Client: My target is a carboxymuconolactone decarboxylase-like domain-containing protein from leotiomyceta, possibly just one domain of it: MPLDESQEQLRQQFIGLRGLWTPEWEAILTLSPAYFEAYLKLRAASQNKNHLQPKVQEFIFIAVAASPTHIHVPGIKAHIQAALKLGATTAEITEVIGLTTLLGIHTVTLGAPILLELMEEEGIVHSSGVDESERQRIKDSFIRQRGFWTDTWNPILDFDPHFFQAYVDFSSLPSKTNVLNPKDRELITCAFDAATTHLYARGTKIHMRNALKLGATPGEIMEMLELTMLMGIDGVVVASPLLLNQLELEETRPNGTNSEEVVEAEGARPETNHHF

My starting design is a 93-residue minibinder: SIDDILDDLFEKNTALAEEDEDFEELGMTIGFDADAGAQNILNQAQTLAVYADNSLKEMEEEGDDDEDLKEAYEEVKEAAEALIEALEEELAQ

In silico complex, binder last:
Amino acid sequence: MPLDESQEQLRQQFIGLRGLWTPEWEAILTLSPAYFEAYLKLRAASQNKNHLQPKVQEFIFIAVAASPTHIHVPGIKAHIQAALKLGATTAEITEVIGLTTLLGIHTVTLGAPILLELMEEEGIVHSSGVDESERQRIKDSFIRQRGFWTDTWNPILDFDPHFFQAYVDFSSLPSKTNVLNPKDRELITCAFDAATTHLYARGTKIHMRNALKLGATPGEIMEMLELTMLMGIDGVVVASPLLLNQLELEETRPNGTNSEEVVEAEGARPETNHHF
Amino acid sequence: SIDDILDDLFEKNTALAEEDEDFEELGMTIGFDADAGAQNILNQAQTLAVYADNSLKEMEEEGDDDEDLKEAYEEVKEAAEALIEALEEELAQ
């Protein structure tokens, strides 16, 4: 059925906030116009502050949606499209997506020192299979590609230097283009550390402080957090069309209008029960 | 040479990372690739200089008396500024 006038006004408000109109969003509007309108007000309250440029707002949305702890495909598609319409380059979007891979190495930086500690306690010996000159060459390769060394890497360098070399080569590729503003990189990284699916308080604090040292304002940081919290809608985006499809299937059940298990106690309610 | 200045900066960065977890994490996010183009290296050196200068100002404002950390930041700032000067000279030619 076509949208009525009030529904079309809400659709236009969503598009005005750079929303991509899809069957998922139409399902939300169909199920609960009041919920949809409340979401728009929430989104506008953060997005329309414009402490961050619209393109940077979209980079935050992309990174949170693409984060390995979340992976919300509808959001990734919508916000890549919005970023491109705002003039974002392929290089910029590639760097934004690439930043989310930073979360992957945390398994190693956490786990490798624990493994080495337990091996020492248990008297277990491991040989890396490389001599000291090759170990040093790999360490020097890291320094050349990252501009510093830290003992955080000693456990993986000592245990699996071949893997570490591969990681150094892999993780250094996005920084060779280096087209994102350093402040924005810290804000984007802070966003997916703070995201509901990760809630990494230590990383959030460090990247937030680094963003401040790079010139971010408190308003920019609060806006980044407010934009990030909007990820909370993503379950509704996925679930709403599934609910509508199931309701349509129930309407076509062979037993027809079986009023006895009714539903007659609720005869007046189908259209009023779509609130979230 | 620019390579000698880069090597000096990287030693100073390493010393600062030992003193400051915030700097260590910045380095993992931003990176600094000696094999990148001259303009890219210049941009990164400018970022390091700004970061170090603002960190020193914050320490002074808060009354932070960590002399080792202050020295580590001062050395990175000076090395980054030397690299900026050398690269600006090269790019102007």

How does it sit?

Consultant: Every structure and change in binding here is computed, not measured. The binder's first helix lies along the target's G147–W149 loop, its second meets E186 and the R202–K213 stretch, the following loop reaches R144 and K176, and its third helix runs from N178 to L214. The target residues we discuss are all numbered above 93; lower numbers are the binder's.

Client: Taking the start as the incumbent, how does the first trial, A36G, N40D and Q44N, compare?

Consultant: Loop residue A36 has no lasting target contact. In helix 3, N40 and Q44 hydrogen-bond to N178, and N40 also to the K176 backbone. The variant probably matches the incumbent, which stays. G36 remains out of contact, while D40 and N44 only graze the target. Those hydrogen bonds may be dispensable, or offset by gains such as a D20–K213 salt bridge.

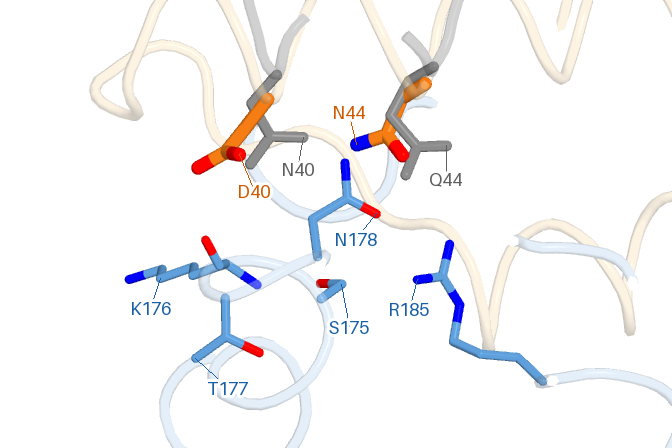
N40D and Q44N near target K176, T177 and N178, with old side chains gray, new ones orange and target residues blue. In every panel, a dashed line is a polar contact in that particular model; the text goes by what most predictions agree on, which may be fewer bonds.

Client: How would you categorise D3N, F10L and A17M?

Consultant: In helix 1, D3 brushes R144, F10 rests against I143 and G147, and A17 against F148. The set is predicted to be strongly affinity-reducing, with no reliable placement on the target. Leucine may not replace the ring's broad surface, but the substitutions cannot be separated.

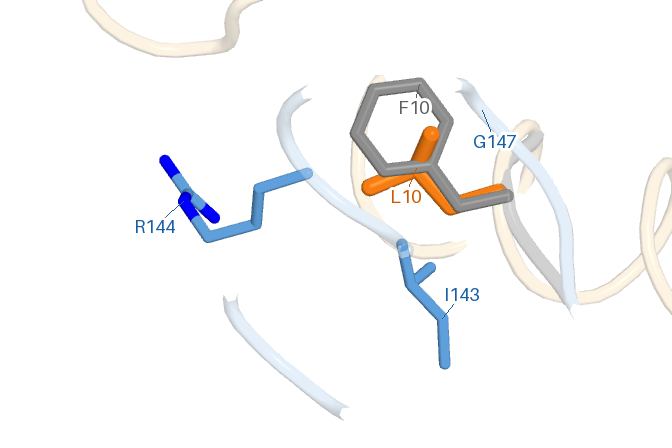
F10L beside target I143, R144 and G147.

Client: L26E, Y51F and S55A: good idea or bad?

Consultant: L26 in helix 2 lies against E186 and N210. In helix 3, Y51 hydrogen-bonds to N210 and leans on K213 and L214, while S55 hydrogen-bonds to K213. A bad idea by the prediction: binding drops sharply and no credible pose emerges. Removing the hydroxyls could hurt, as could placing a carboxylate beside E186.

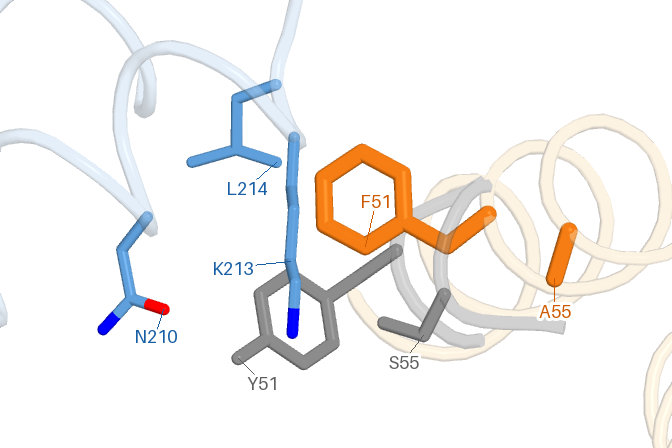
Y51F and S55A near target N210, K213 and L214, with the variant laid onto the earlier pose.

Client: Is the A17V and G27L version a better binder?

Consultant: A17 touches F148, and G27 in helix 2 just skims R146 and F148. Yes, it is predicted to be far better, and becomes the incumbent. V17 contacts F148 and T150, and L27 settles against F148. Larger nonpolar side chains plausibly bury that ring more fully, and leucine favors a helix more than glycine does. The credit belongs to the pair.

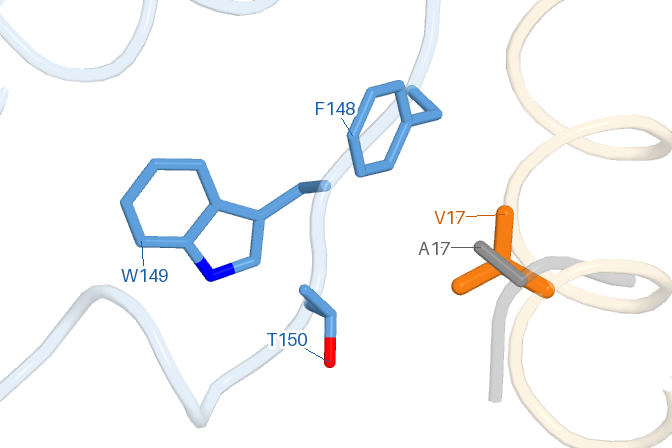
A17V beside target F148, W149 and T150.

Client: Evaluate E18K, Q44Y and E61D.

Consultant: E18 in helix 1 and E61 in helix 3 make no steady contact, and Q44 now only grazes S175 and N178. This probably outperforms the incumbent, and all three carry forward. K18 and D61 stay clear, and Y44 lightly touches R146, G147 and N178, which explains little. The benefit may be indirect: G31 gains a backbone hydrogen bond to N178 and F32 reaches Q145, although D33 loses its salt bridge to K176.

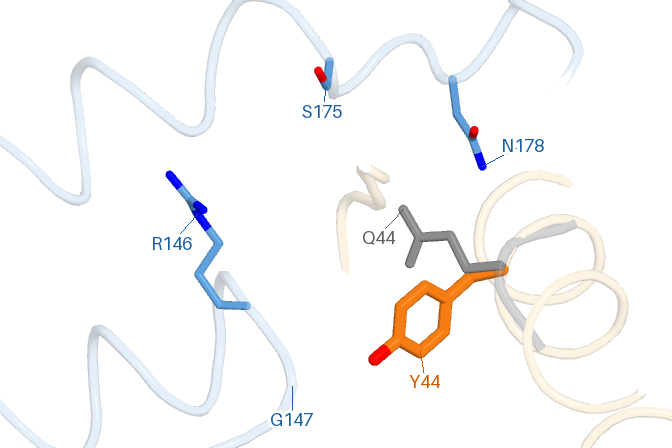
Q44Y near target R146, G147, S175 and N178.

Client: Which category does L26T fall into?

Consultant: L26 rests against E186. The prediction is affinity-reducing, by a wide margin. T26 hydrogen-bonds to N210 instead, while the D20–K213 and E21–R202 salt bridges and D22's backbone bond to N210 disappear. Threonine is shorter and less suited to helices, so it may unsettle this segment.

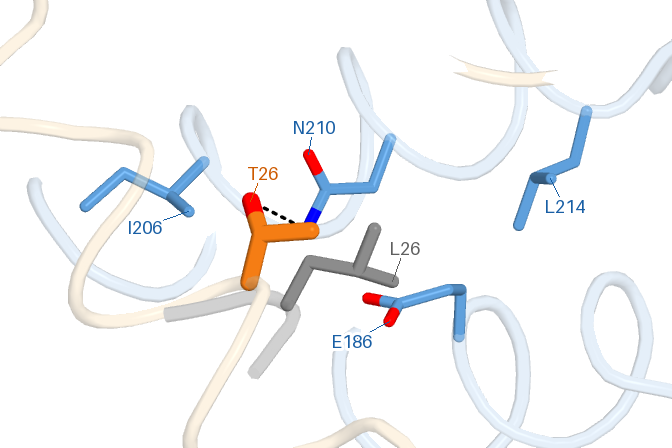
L26T among target E186, I206, N210 and L214.

Client: Are D22F, Y51R and S55N a good idea?

Consultant: D22 in helix 2 touches I206, pairs with R209 and bonds to N210 through its backbone. Y51 hydrogen-bonds to N210 and K213, and S55 to K213. No, modelled binding falls steeply, without a trustworthy pose. Losing an acid and adding arginine near this basic patch are both plausible causes.

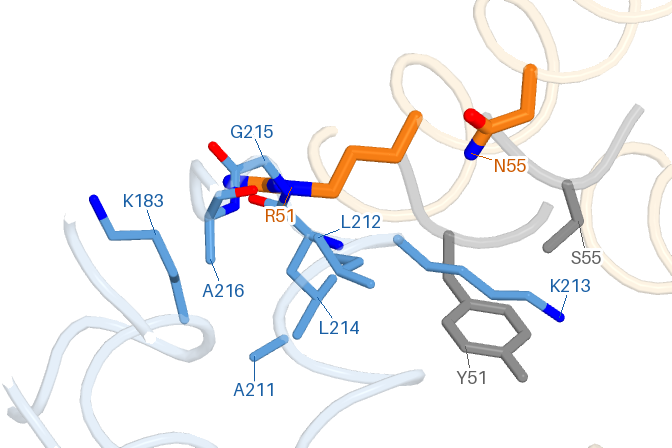
Y51R and S55N near target K213 and L214, with the variant laid onto the earlier pose.

Client: Would E25K with Y73E bind better?

Consultant: E25 in helix 2 lies against I206, and Y73 in helix 4 hydrogen-bonds to K213 in the incumbent. No, it is predicted to be much poorer. The binder adopts a different pose, with neither new residue in steady contact. K25 may clash electrostatically with nearby arginines, or losing the tyrosine may disturb the binder's fold.

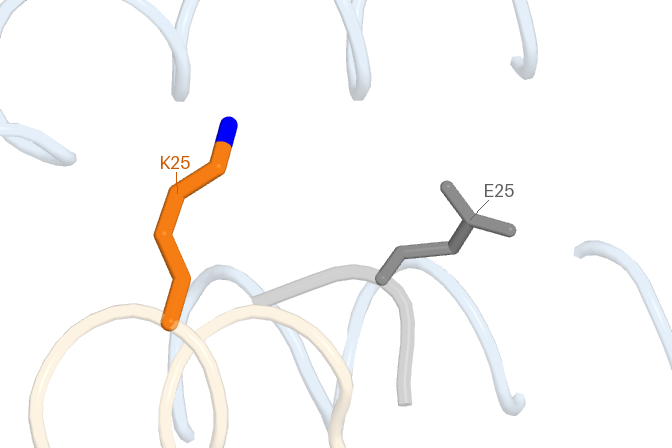
E25K, with the old binder laid onto the new pose and no target residue close enough to draw.

Client: How does D33N compare with the incumbent?

Consultant: Loop residue D33 leans on K176. The variant probably underperforms, and by a lot. N33 moves to S175, and the G31–N178 and F32–G147 contacts go. Since the side chain keeps nearly the same shape, I infer that its charge helps position the loop, even without a steady salt bridge.

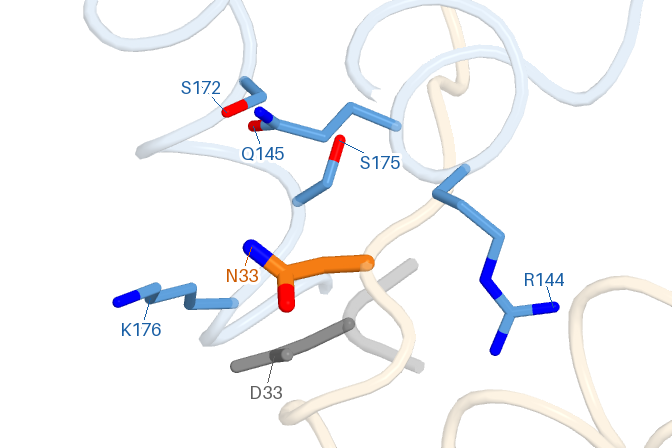
D33N near target S175 and K176.

Client: Categorise A36G on its own.

Consultant: A36 has no steady target contact. The substitution is predicted to be affinity-enhancing, and joins the incumbent. G36 makes no contact either, but T29 gains a backbone hydrogen bond to R185. Glycine may let the loop settle more comfortably. In the first trial, its companions or the different background could have masked that.

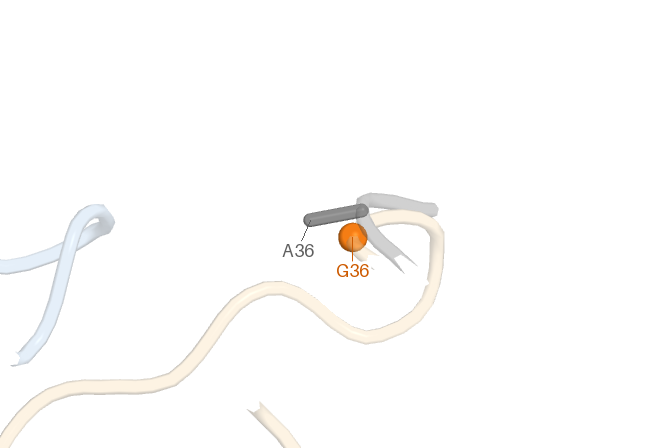
A36G, with no target residue close enough to draw.

Client: Good or bad for binding: D22R and S55L?

Consultant: D22 still pairs with R209, and S55 hydrogen-bonds to K213. Bad, with a large drop expected. R22 keeps the backbone bond to N210 but brings positive charge close to R209, and L55 rests on K213 without a hydrogen bond. Repulsion is a likely contributor, though it isn't isolated.

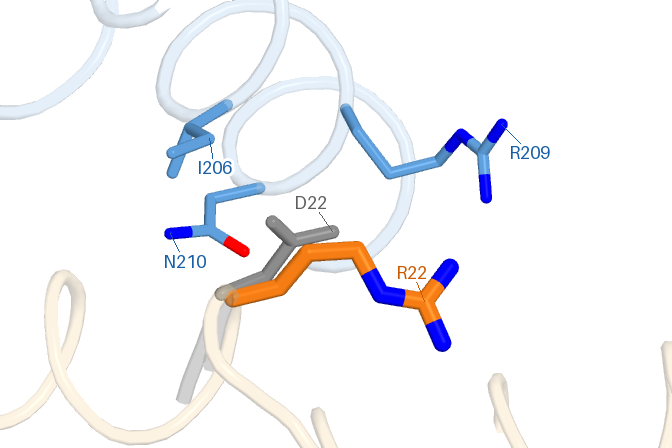
D22R beside target I206, R209 and N210.

Client: Do E25R and Y51K make a better binder?

Consultant: E25 touches I206, and Y51 lies along K213 and hydrogen-bonds to it. No, the prediction is far poorer, with no dependable docking. Both substitutions add positive charge facing an already basic surface, which may explain it.

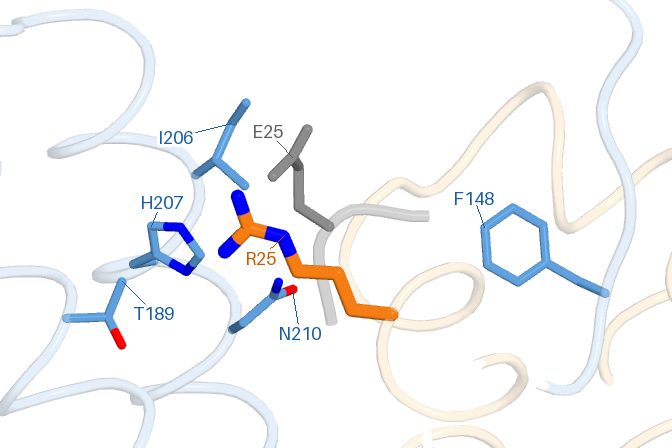
E25R near target I206, H207 and N210, with the variant laid onto the earlier pose.

Client: Evaluate N13Q with T29Q.

Consultant: N13 in helix 1 hydrogen-bonds to the G147 backbone. T29 in helix 2 bonds to E186 and, through its backbone, to R185. The pair probably falls far short of the incumbent. Q13 keeps its bond, and Q29 trades E186 for T189 and closer contact with R185. However, the F10–I143, T14–W149 and L26–E186 contacts vanish, suggesting that the longer side chains displace their neighbors.

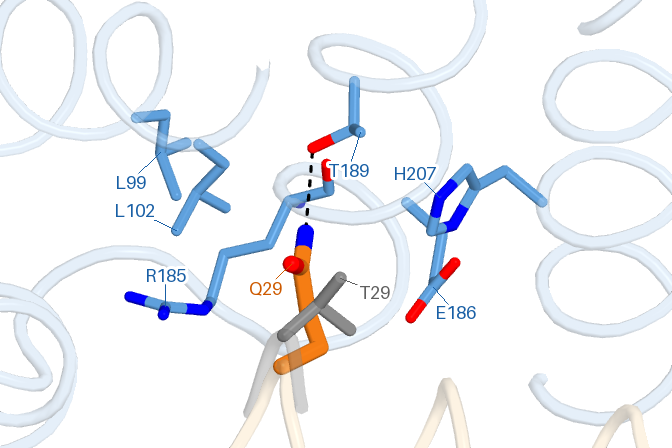
T29Q among target R185, E186 and T189.

Client: Where would you class E21W, G31H and D35E?

Consultant: E21 in helix 2 forms a salt bridge with R202. In the loop, G31's backbone bonds to N178 and D35 pairs with R144. The set is computed to be heavily affinity-reducing, and no convincing complex forms. Lost charge at 21, crowding at 31 or extra length at 35 could each contribute.

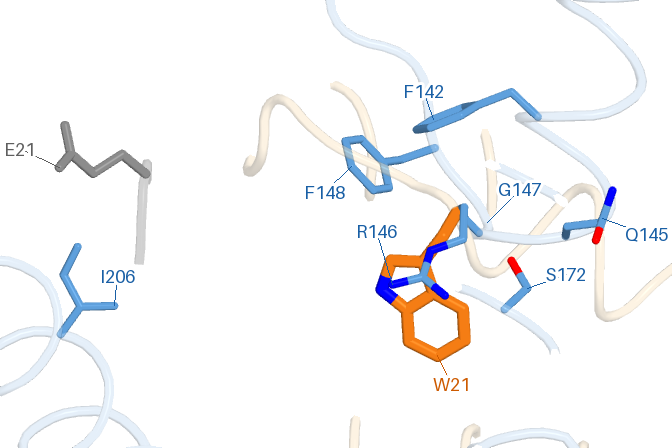
E21W with target residues including R146, F148 and I206, the variant laid onto the earlier pose.

Client: D22Q, D35Y and Y44G: good idea or bad?

Consultant: D22 pairs with R209 and D35 with R144, while Y44 skims R146, G147 and N178. A bad idea, as predicted binding drops greatly. Q22 still touches I206 and R209, and Y35 lies against R144 and Q145, but their salt bridges are gone. G44 loses contact and may weaken its helix. Touching these arginines seems a poor replacement for pairing with their charge.

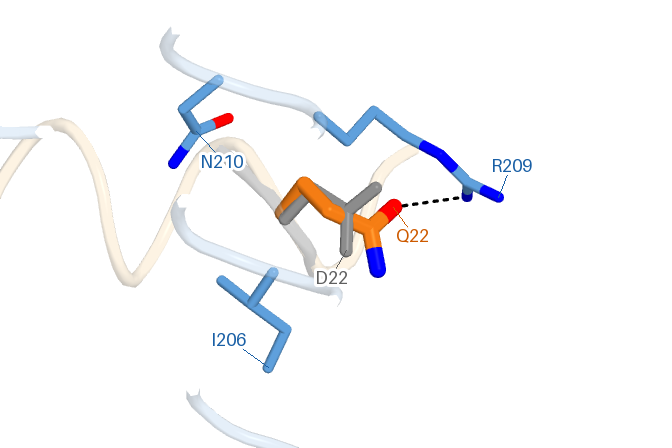
D22Q beside target I206, R209 and N210.

Client: Which design is best overall?

Consultant: The one carrying A17V, E18K, G27L, A36G, Q44Y and E61D. It is predicted to bind far better than the start, with a confidently modelled interface: SIDDILDDLFEKNTALVKEDEDFEELLMTIGFDADGGAQNILNYAQTLAVYADNSLKEMEDEGDDDEDLKEAYEEVKEAAEALIEALEEELAQ

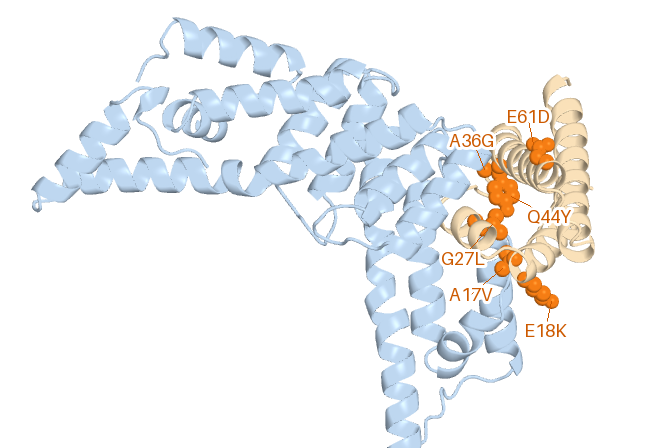
The final complex, with the target pale blue, the binder pale orange and side chains that differ from the start as orange spheres.

Client: So what does this target want from a binder?

Consultant: The predictions favor nonpolar cover for its G147–W149 loop, with V17, L27 and M28 around F148, and F10 against I143 and G147. They favor acids facing its basic residues: D20 at K213, E21 at R202, D22 at R209, D33 at K176 and D35 at R144. The best design also keeps leucine at 26, short polar residues at 13 and 29, and the hydroxyls of Y51 and S55 beside K213, with glycine at 36 in the loop.

They disfavor positive charge at 22, 25 and 51, neutralising the interface aspartates, and trading existing packing for new hydrogen bonds. Only L26T, D33N and A36G are tested alone, so the other preferences are inferred from contacts and grouped substitutions.